# An antibody Fv against a Streptomyces peptidase inhibitor family I36 protein

The target was a peptidase inhibitor family I36 protein from Streptomyces.

Target sequence: MHRRTTALALALAAASLSAAPASAEAAPTRERGAGDVCFYTQPGYTGASWCYRPPGYADVPAPLHDNAASFESNADVTVYAIDWVRPGQCLYRTIWTGDRSTNWEWRNKLDAVQSVRPTDCQAG

Starting Fv, numbered sequentially along each chain: VH: QVQLVQSGAEVKKPGASVKVSCKAFGYTFTDYKIHWVRQAPGQGLEWVGWINPFSGKTNYAQKFQGRVTMTRDTSISTAYMELSRLRSDDTAVYYCARYDTDGSGLDIWGQGTMVTVSS VL: DIQMTQSPSSVSASVGDRVTIACRASESIDISLNWYQQRPGKAPQLLIYAASNLQSGVPSRFSGSGSGTDFTLTINSLQPEDFATYYCQQYYTDTWTFGGGTKLEIK

Here is the predicted structure of the unmutated complex.
């Protein structure tokens, strides 16, 4: 299991970008670039966002951690959302290519994402 | 009320093509994949494939690769399945169904379209 | 492809009976299994998702259990409207497969 704390250190820098809207994201590239799974803090693909680009493992940054109310996948591969419930116990949720949810059931569970099914977690 | 309404029954000759439509009502069409499932008379369910209405991306069961084409028209919330080079064992009821990402299942089904292939 | 084998292929039962239907996957699918009910002449309806969760509106006399390769659908206190064919379906991979069905007939 990997923990990443880098996002917290840069959160202040991201806040300063309130002066540079849209610039915080080449985010629109998701819809065009294909290959990303994007998560949003509010229903309907709105609010703050973070996009995962497979392959590999990624910890979800603090703004979206346990706070992803919607998502949309433009990835060409299956992606797995992970909930680190407690030491020794985790759940995963499959995100198929092209999946979208405007009001995601897993909003309070998202901790990490990866492109390989986590064999040490149970589906949930 | 959420529903899927399919086009009417078709009678075709071997070698022809058929295009079945599936119109969505009561929900945002581009937020849910549409799966196609068929059922020959007296037989079980057989998965044909899916289309993502947002992107147009598709995934077909191996058996249908090269003969099936799934498309959609987002302006009228309609998905289509076209099956070419028909043969008698393609005679079946063809269903479209909505995939519920959160429930991981096909939660809304069309009424089915009977396609009969006979010489 | 993952093969789904249902048993029995048919069963005769009386109203009020408890009926159990089995589904076996050719390899482990964790809990990625749905159950559908199809009444004669009608489209299938989702009954159970993720092996054990009842779809909204499904009566509590239905239950699902299992994980890995062996799964069970149970109907407690069979009702007249339950005479139908039941299908299991795996969604563990992006290539979906259905079981062959179990037809439940009135005795």
């Amino acid at each position: 299991m990997h923990r990443r704390t880098t996002a917290l250190a840069l959160a202040l820098a991201a806040a300063s970008l309130s002066a540079a809207p849209a610039s915080a994201e080449a985010a629109p590239t998701r819809e065009r670039g294909a290959g990303d799974v994007c998560f949003y803090t509010q229903p309907g693909y709105t609010g703050a966002s973070w996009c995962y680009r497979p392959p590999g493992y990624a910890d979800v940054p603090a703004p979206l951690h346990d706070n992803a109310a919607s998502f949309e996948s433009n990835a060409d591969v299956t992606v797995y959302a992970i909930d680190w419930v407690r030491p020794g116990q985790c759940l995963y949720r499959t995100i198929w290519t092209g999946d979208r949810s405007t009001n995601w059931e897993w909003r309070n569970k998202l901790d990490a994402v990866q492109s390989v099914r986590p064999t040490d977690c149970q589906a949930g | 009320q959420v529903q899927l309404v399919q086009s009417g029954a078709e009678v075709k000759k071997p070698g022809a093509s058929v295009k079945v439509s599936c119109k969505a009502f009561g929900y945002t069409f581009t937020d849910y994949k549409i799966h196609w499932v068929r059922q020959a008379p007296g037989q079980g369910l057989e998965w044909v494939g899916w289309i993502n209405p947002f992107s147009g991306k598709t995934n077909y069961a191996q058996k249908f690769q090269g003969r099936v084409t799934m498309t959609r028209d987002t302006s009228i919330s309609t998905a289509y399945m076209e099956l070419s080079r028909l043969r008698s064992d393609d005679t079946a009821v063809y269903y479209c169904a909505r995939y519920d990402t959160d429930g991981s299942g096909l939660d809304i089904w069309g009424q089915g379209t009977m396609v009969t292939v006979s010489s | 492809d993952i093969q789904m084998t249902q048993s029995p292929s048919s069963v005769s039962a009386s109203v009020g009976d408890r009926v159990t239907i089995a589904c076996r996957a050719s390899e482990s699918i964790d809990i990625s299994l749905n159950w559908y009910q199809q009444r004669p002449g009608k489209a299938p309806q989702l009954l159970i998702y993720a092996a054990s969760n009842l779809q909204s509106g499904v009566p509590s006399r239905f239950s699902g259990s299992g994980s890995g390769t062996d799964f069970t659908l149970t109907i407690n206190s069979l009702q007249p409207e339950d005479f139908a064919t039941y299908y299991c379906q795996q969604y563990y991979t992006d290539t979906w497969t259905f079981g062959g069905g179990t037809k439940l007939e009135i005795k």

All structures and binding effects described here were predicted by computation, not measured.

## The heavy-chain loops around target R100

The first variant, heavy N52->L, was flagged for a predicted gain in affinity. In CDR-H2, the asparagine had rested against target G98 and hydrogen-bonded to its backbone. Leucine gave up that bond but lay against both G98 and R100, while light D30 picked up contact with target A123. The broader packing may have outweighed the lost bond, and this variant became the parent sequence.

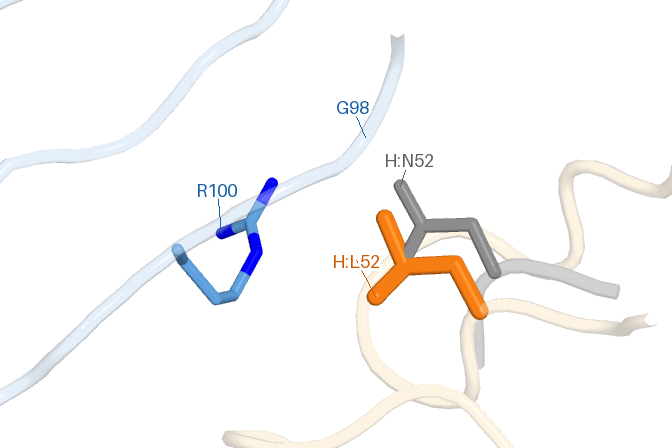
Heavy N52->L beside target G98 and R100, with the old side chain in gray, the new one in orange and the target residues in blue. In every panel, a dashed line is a polar contact in that particular model; some don't hold up in repeat predictions, and the text doesn't count them.

Under heavy F54->Y together with heavy Y99->L, predicted affinity fell sharply. Heavy F54 had leaned on target R100, whereas heavy Y99, in CDR-H3, only grazed target W96 and D99. The variant could not be placed reliably on the target, and this pair alone could not show which mutation was responsible. Neither was kept.

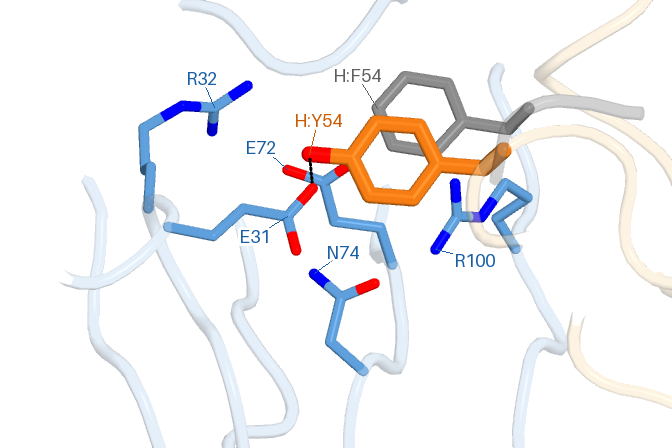
Heavy F54->Y with nearby target residues, including E72, N74 and R100.

Once heavy T101->R and light Y92->Q were introduced, the modelled interaction weakened greatly. Heavy T101 had nestled among target F71, D99 and R100, hydrogen-bonding to the R100 backbone, and light Y92 had held target R117 through packing and hydrogen bonds. Two separate contact points changed at once, and no dependable model of the complex emerged to apportion the loss.

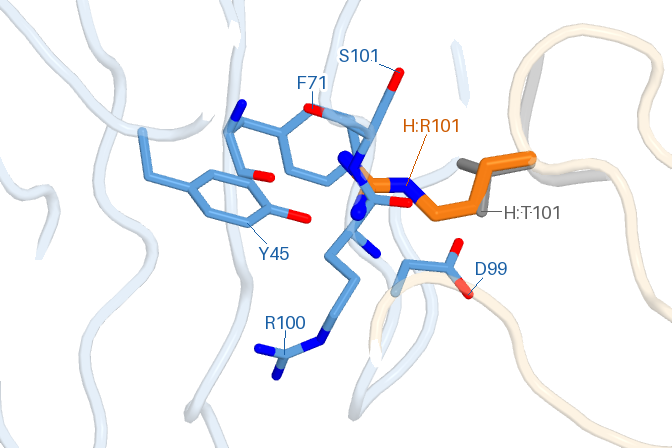
Heavy T101->R, laid onto the parent's pose, near target F71, D99, R100 and S101.

As far as predicted binding went, heavy T101->D alone was highly detrimental. It too yielded no trustworthy binding geometry. Threonine's surroundings suggested a reason: aspartate would bring a negative charge next to target D99 and the ring of F71, while removing a methyl group useful for packing.

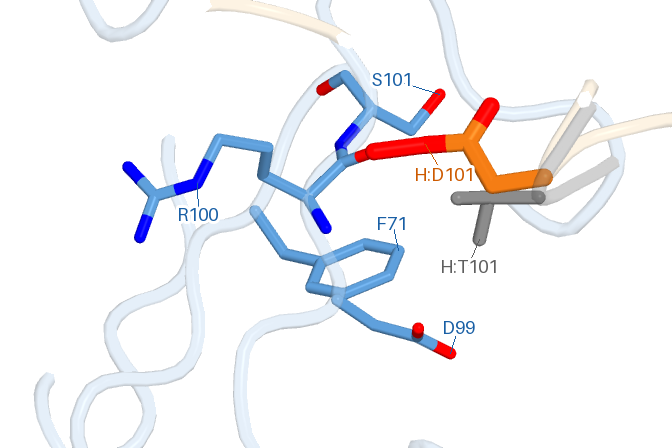
Heavy T101->D among target F71, D99, R100 and S101.

## The patches at target W96, Y45 and R117

Applied to the parent sequence, light T93->D was roughly neutral for computed binding. Both threonine and aspartate merely brushed target W96, so this CDR-L3 side chain probably had little contact to lose. The parent sequence kept its threonine.

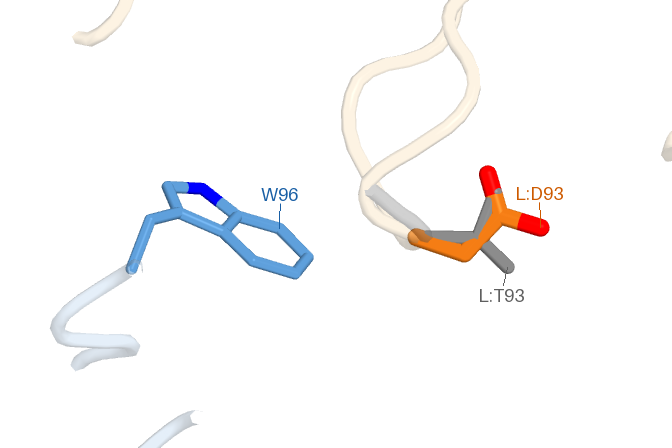
Light T93->D next to target W96.

Heavy D31->I was flagged for a large predicted loss of affinity. This CDR-H1 aspartate had hydrogen-bonded to target Y45 and lain against T102. Isoleucine kept the T102 contact and added one with target R100, but its side chain could not accept a hydrogen bond. The extra packing apparently did not repay the loss of a polar partner for Y45.

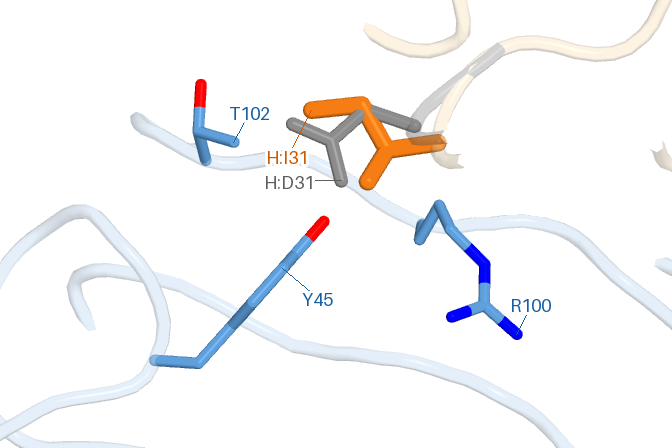
Heavy D31->I near target Y45, R100 and T102, with the old binder laid onto the new pose.

Under light Y92->T, expected affinity for the target went down. The tyrosine had lain along target R117 and hydrogen-bonded to it through both backbone and side chain. Threonine kept none of this and made only a glancing contact with target W96. It still offered a hydroxyl, but presumably lacked the reach and flat surface of the ring.

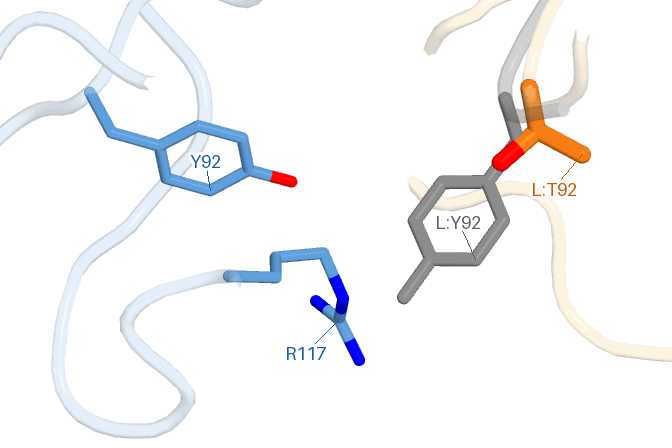
Light Y92->T beside target R117 and the target's own Y92.

Once light D94->L was introduced, the predicted interaction became much weaker. The aspartate had sat against target W96, and the leucine variant gave no reliable arrangement of the complex. Leucine would ordinarily suit a tryptophan neighbour, so that contact did not explain the result.

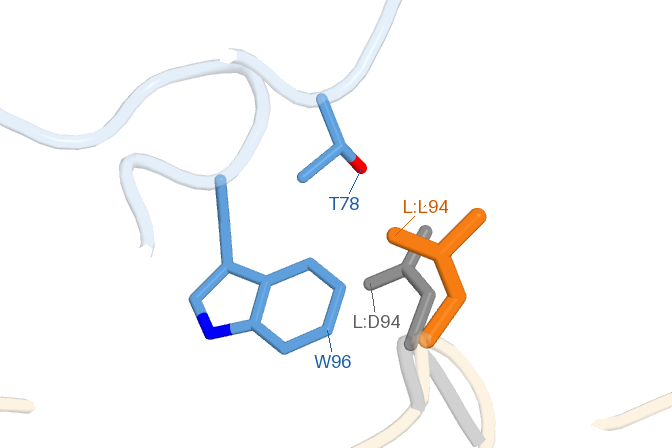
Light D94->L near target T78 and W96.

For modelled binding, heavy Y99->L on its own was severely detrimental. The Fv again could not be positioned with confidence, so this mutation could have sufficed to sink the earlier pair with heavy F54->Y. Tyrosine's faint contacts with target W96 and D99 hardly accounted for so large an effect, although its ring may have helped support CDR-H3. The parent sequence still carried only heavy N52->L.

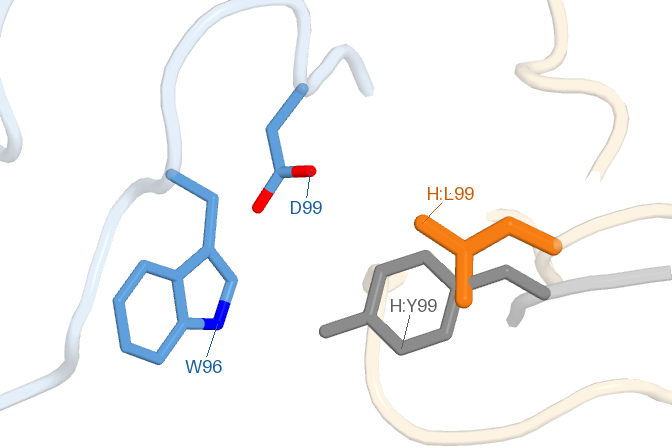
Heavy Y99->L beside target W96 and D99.

## CDR-L1 and the target strand at Y92

Applied to the parent sequence, light S32->E was predicted to favor binding. Serine had made no lasting contact with the target. The longer glutamate formed a salt bridge with target R117, hydrogen-bonded to target Y92 and T94, and touched A123. Light D30 lost its own bond to target Y92, but bringing a carboxylate within reach of an arginine and two hydroxyls seemed to more than compensate. The mutation joined heavy N52->L in the parent sequence.

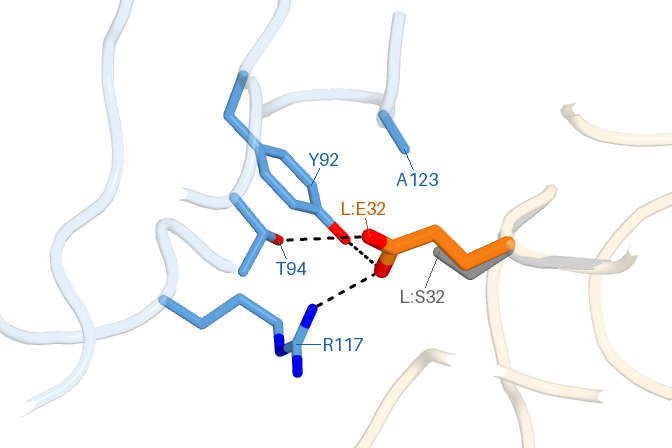
Light S32->E among target Y92, T94, R117 and A123, with the old binder laid onto the new pose.

## CDR-H3, CDR-H2 and the target stretch from F71 to N74

The pair heavy Y99->G and heavy T101->G was flagged for a predicted drop in affinity. Heavy G99 had no persistent target contact. Heavy G101 made a backbone hydrogen bond with target R100 but lost threonine's packing against F71, D99 and R100.

Nearby contacts shifted too: heavy D102 traded a hydrogen bond to target S101 for a salt bridge with R93, and heavy D31 lost its bond to target Y45. Two glycines may have left the loop underpacked and more flexible, though their effects could not be separated. Neither was carried forward.

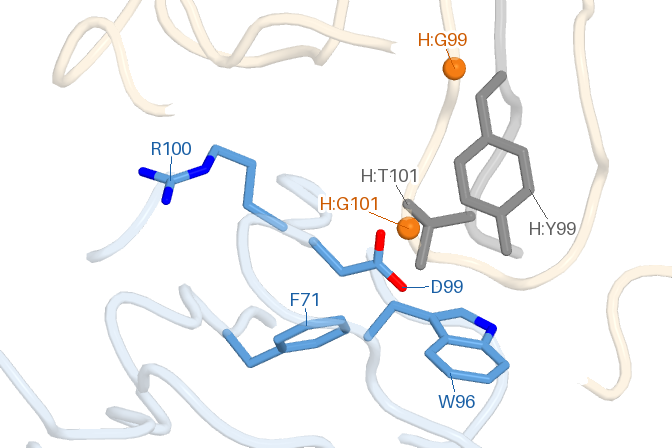
Heavy Y99->G and T101->G near target F71, W96, D99 and R100.

Under heavy L52->S and heavy S55->Q, computed affinity went up. Serine at heavy 52 gave up leucine's contact with target R100, stayed against G98 and restored the hydrogen bond to its backbone. At heavy 55, where serine had made no stable contact, glutamine hydrogen-bonded to target N74 and the S73 backbone. Target R100 also gained a hydrogen bond with the heavy T30 backbone and a salt bridge with heavy D31, while heavy F54 met target E72.

The original asparagine had also bonded to target G98 yet ranked below leucine, so that bond alone was an unlikely explanation. Glutamine's reach and a smaller residue at heavy 52 may both have helped, and the two entered the parent sequence together.

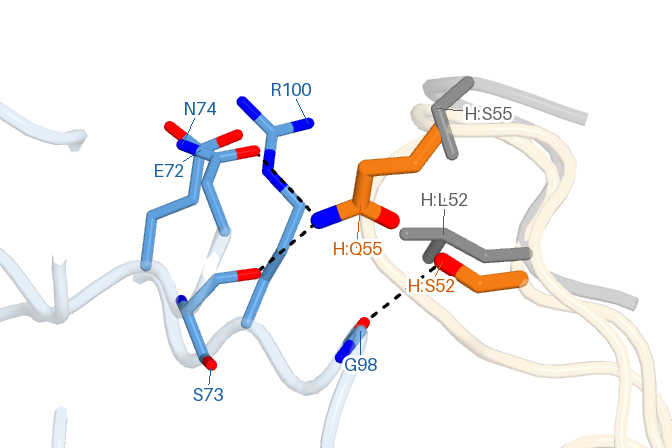
Heavy L52->S and S55->Q with target E72, S73, N74, G98 and R100.

Once heavy F54->N and heavy Y99->L were introduced, the modelled interaction weakened. Asparagine stayed against target R100 and replaced the ring's packing against E72 with a hydrogen bond. Leucine skimmed target D99 but no longer W96, and heavy T101 lost contact with target F71. Since heavy Y99->L had been harmful alone in an earlier parent, the loss could not be pinned on the asparagine. Both mutations were dropped.

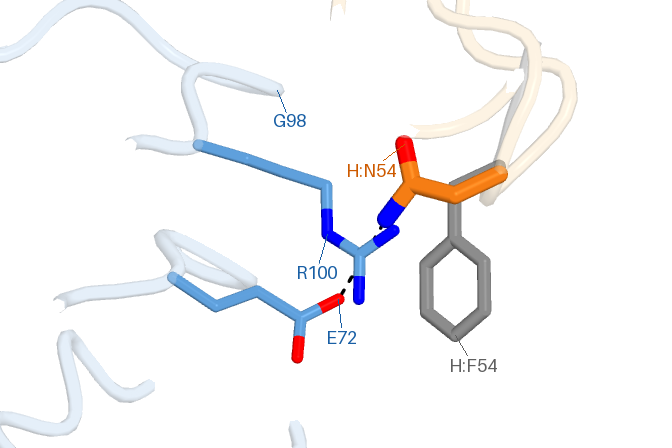
Heavy F54->N beside target E72, G98 and R100.

## CDR-L1 at the target's C-terminus

As for predicted binding, light I31->W was detrimental. Isoleucine had rested on target A123, and tryptophan covered both Q122 and A123. However, light D30 and E32 lost their packing against A123, and light D30 also lost its hydrogen bond to that residue's backbone. Despite some gains elsewhere, including a bond from light E32 to target T94, the bulky ring appeared to cost its neighbours more than it added.

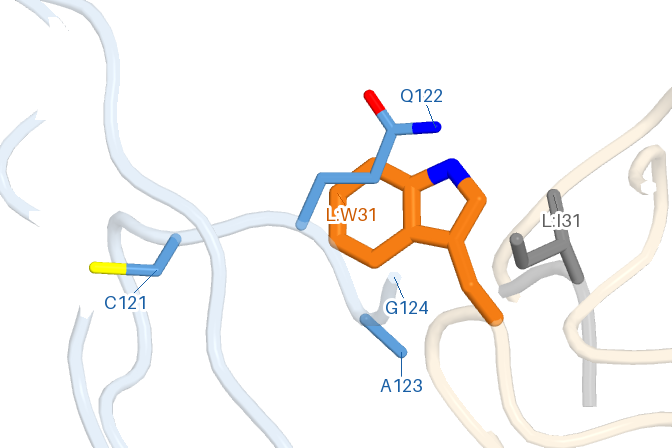
Light I31->W next to target C121, Q122, A123 and G124.

## The interface as a whole

The best design carried heavy S52, heavy Q55 and light E32, and its predicted binding ranked far above that of the starting Fv.

Final sequence: VH: QVQLVQSGAEVKKPGASVKVSCKAFGYTFTDYKIHWVRQAPGQGLEWVGWISPFQGKTNYAQKFQGRVTMTRDTSISTAYMELSRLRSDDTAVYYCARYDTDGSGLDIWGQGTMVTVSS VL: DIQMTQSPSSVSASVGDRVTIACRASESIDIELNWYQQRPGKAPQLLIYAASNLQSGVPSRFSGSGSGTDFTLTINSLQPEDFATYYCQQYYTDTWTFGGGTKLEIK

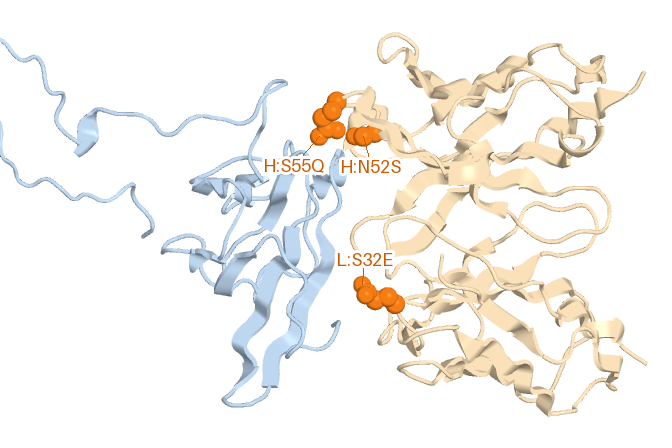
The whole final complex, with the target in pale blue, the binder in pale orange and the side chains that differ from the start as orange spheres.

The predictions favored a heavy chain fitted closely to the target strand from G98 to S101. That meant a small, neutral threonine at heavy 101 and an aspartate at heavy 31 for target Y45 and R100. Serine at heavy 52 was favored together with a glutamine at heavy 55 long enough to reach target S73 and N74. Heavy F54 supplied aromatic packing, and heavy K33 and K57 paired with target D99 and D76, although none of these three was varied alone.

On the light chain, the models preferred a long acidic side chain at 32 and a tyrosine at 92, both engaging target R117. They also favored keeping heavy Y99 and light D94, modest as their contacts looked. They argued against leucine at either of those positions, aspartate at heavy 101, isoleucine at heavy 31, paired glycines at heavy 99 and 101, and a residue as bulky as tryptophan at light 31.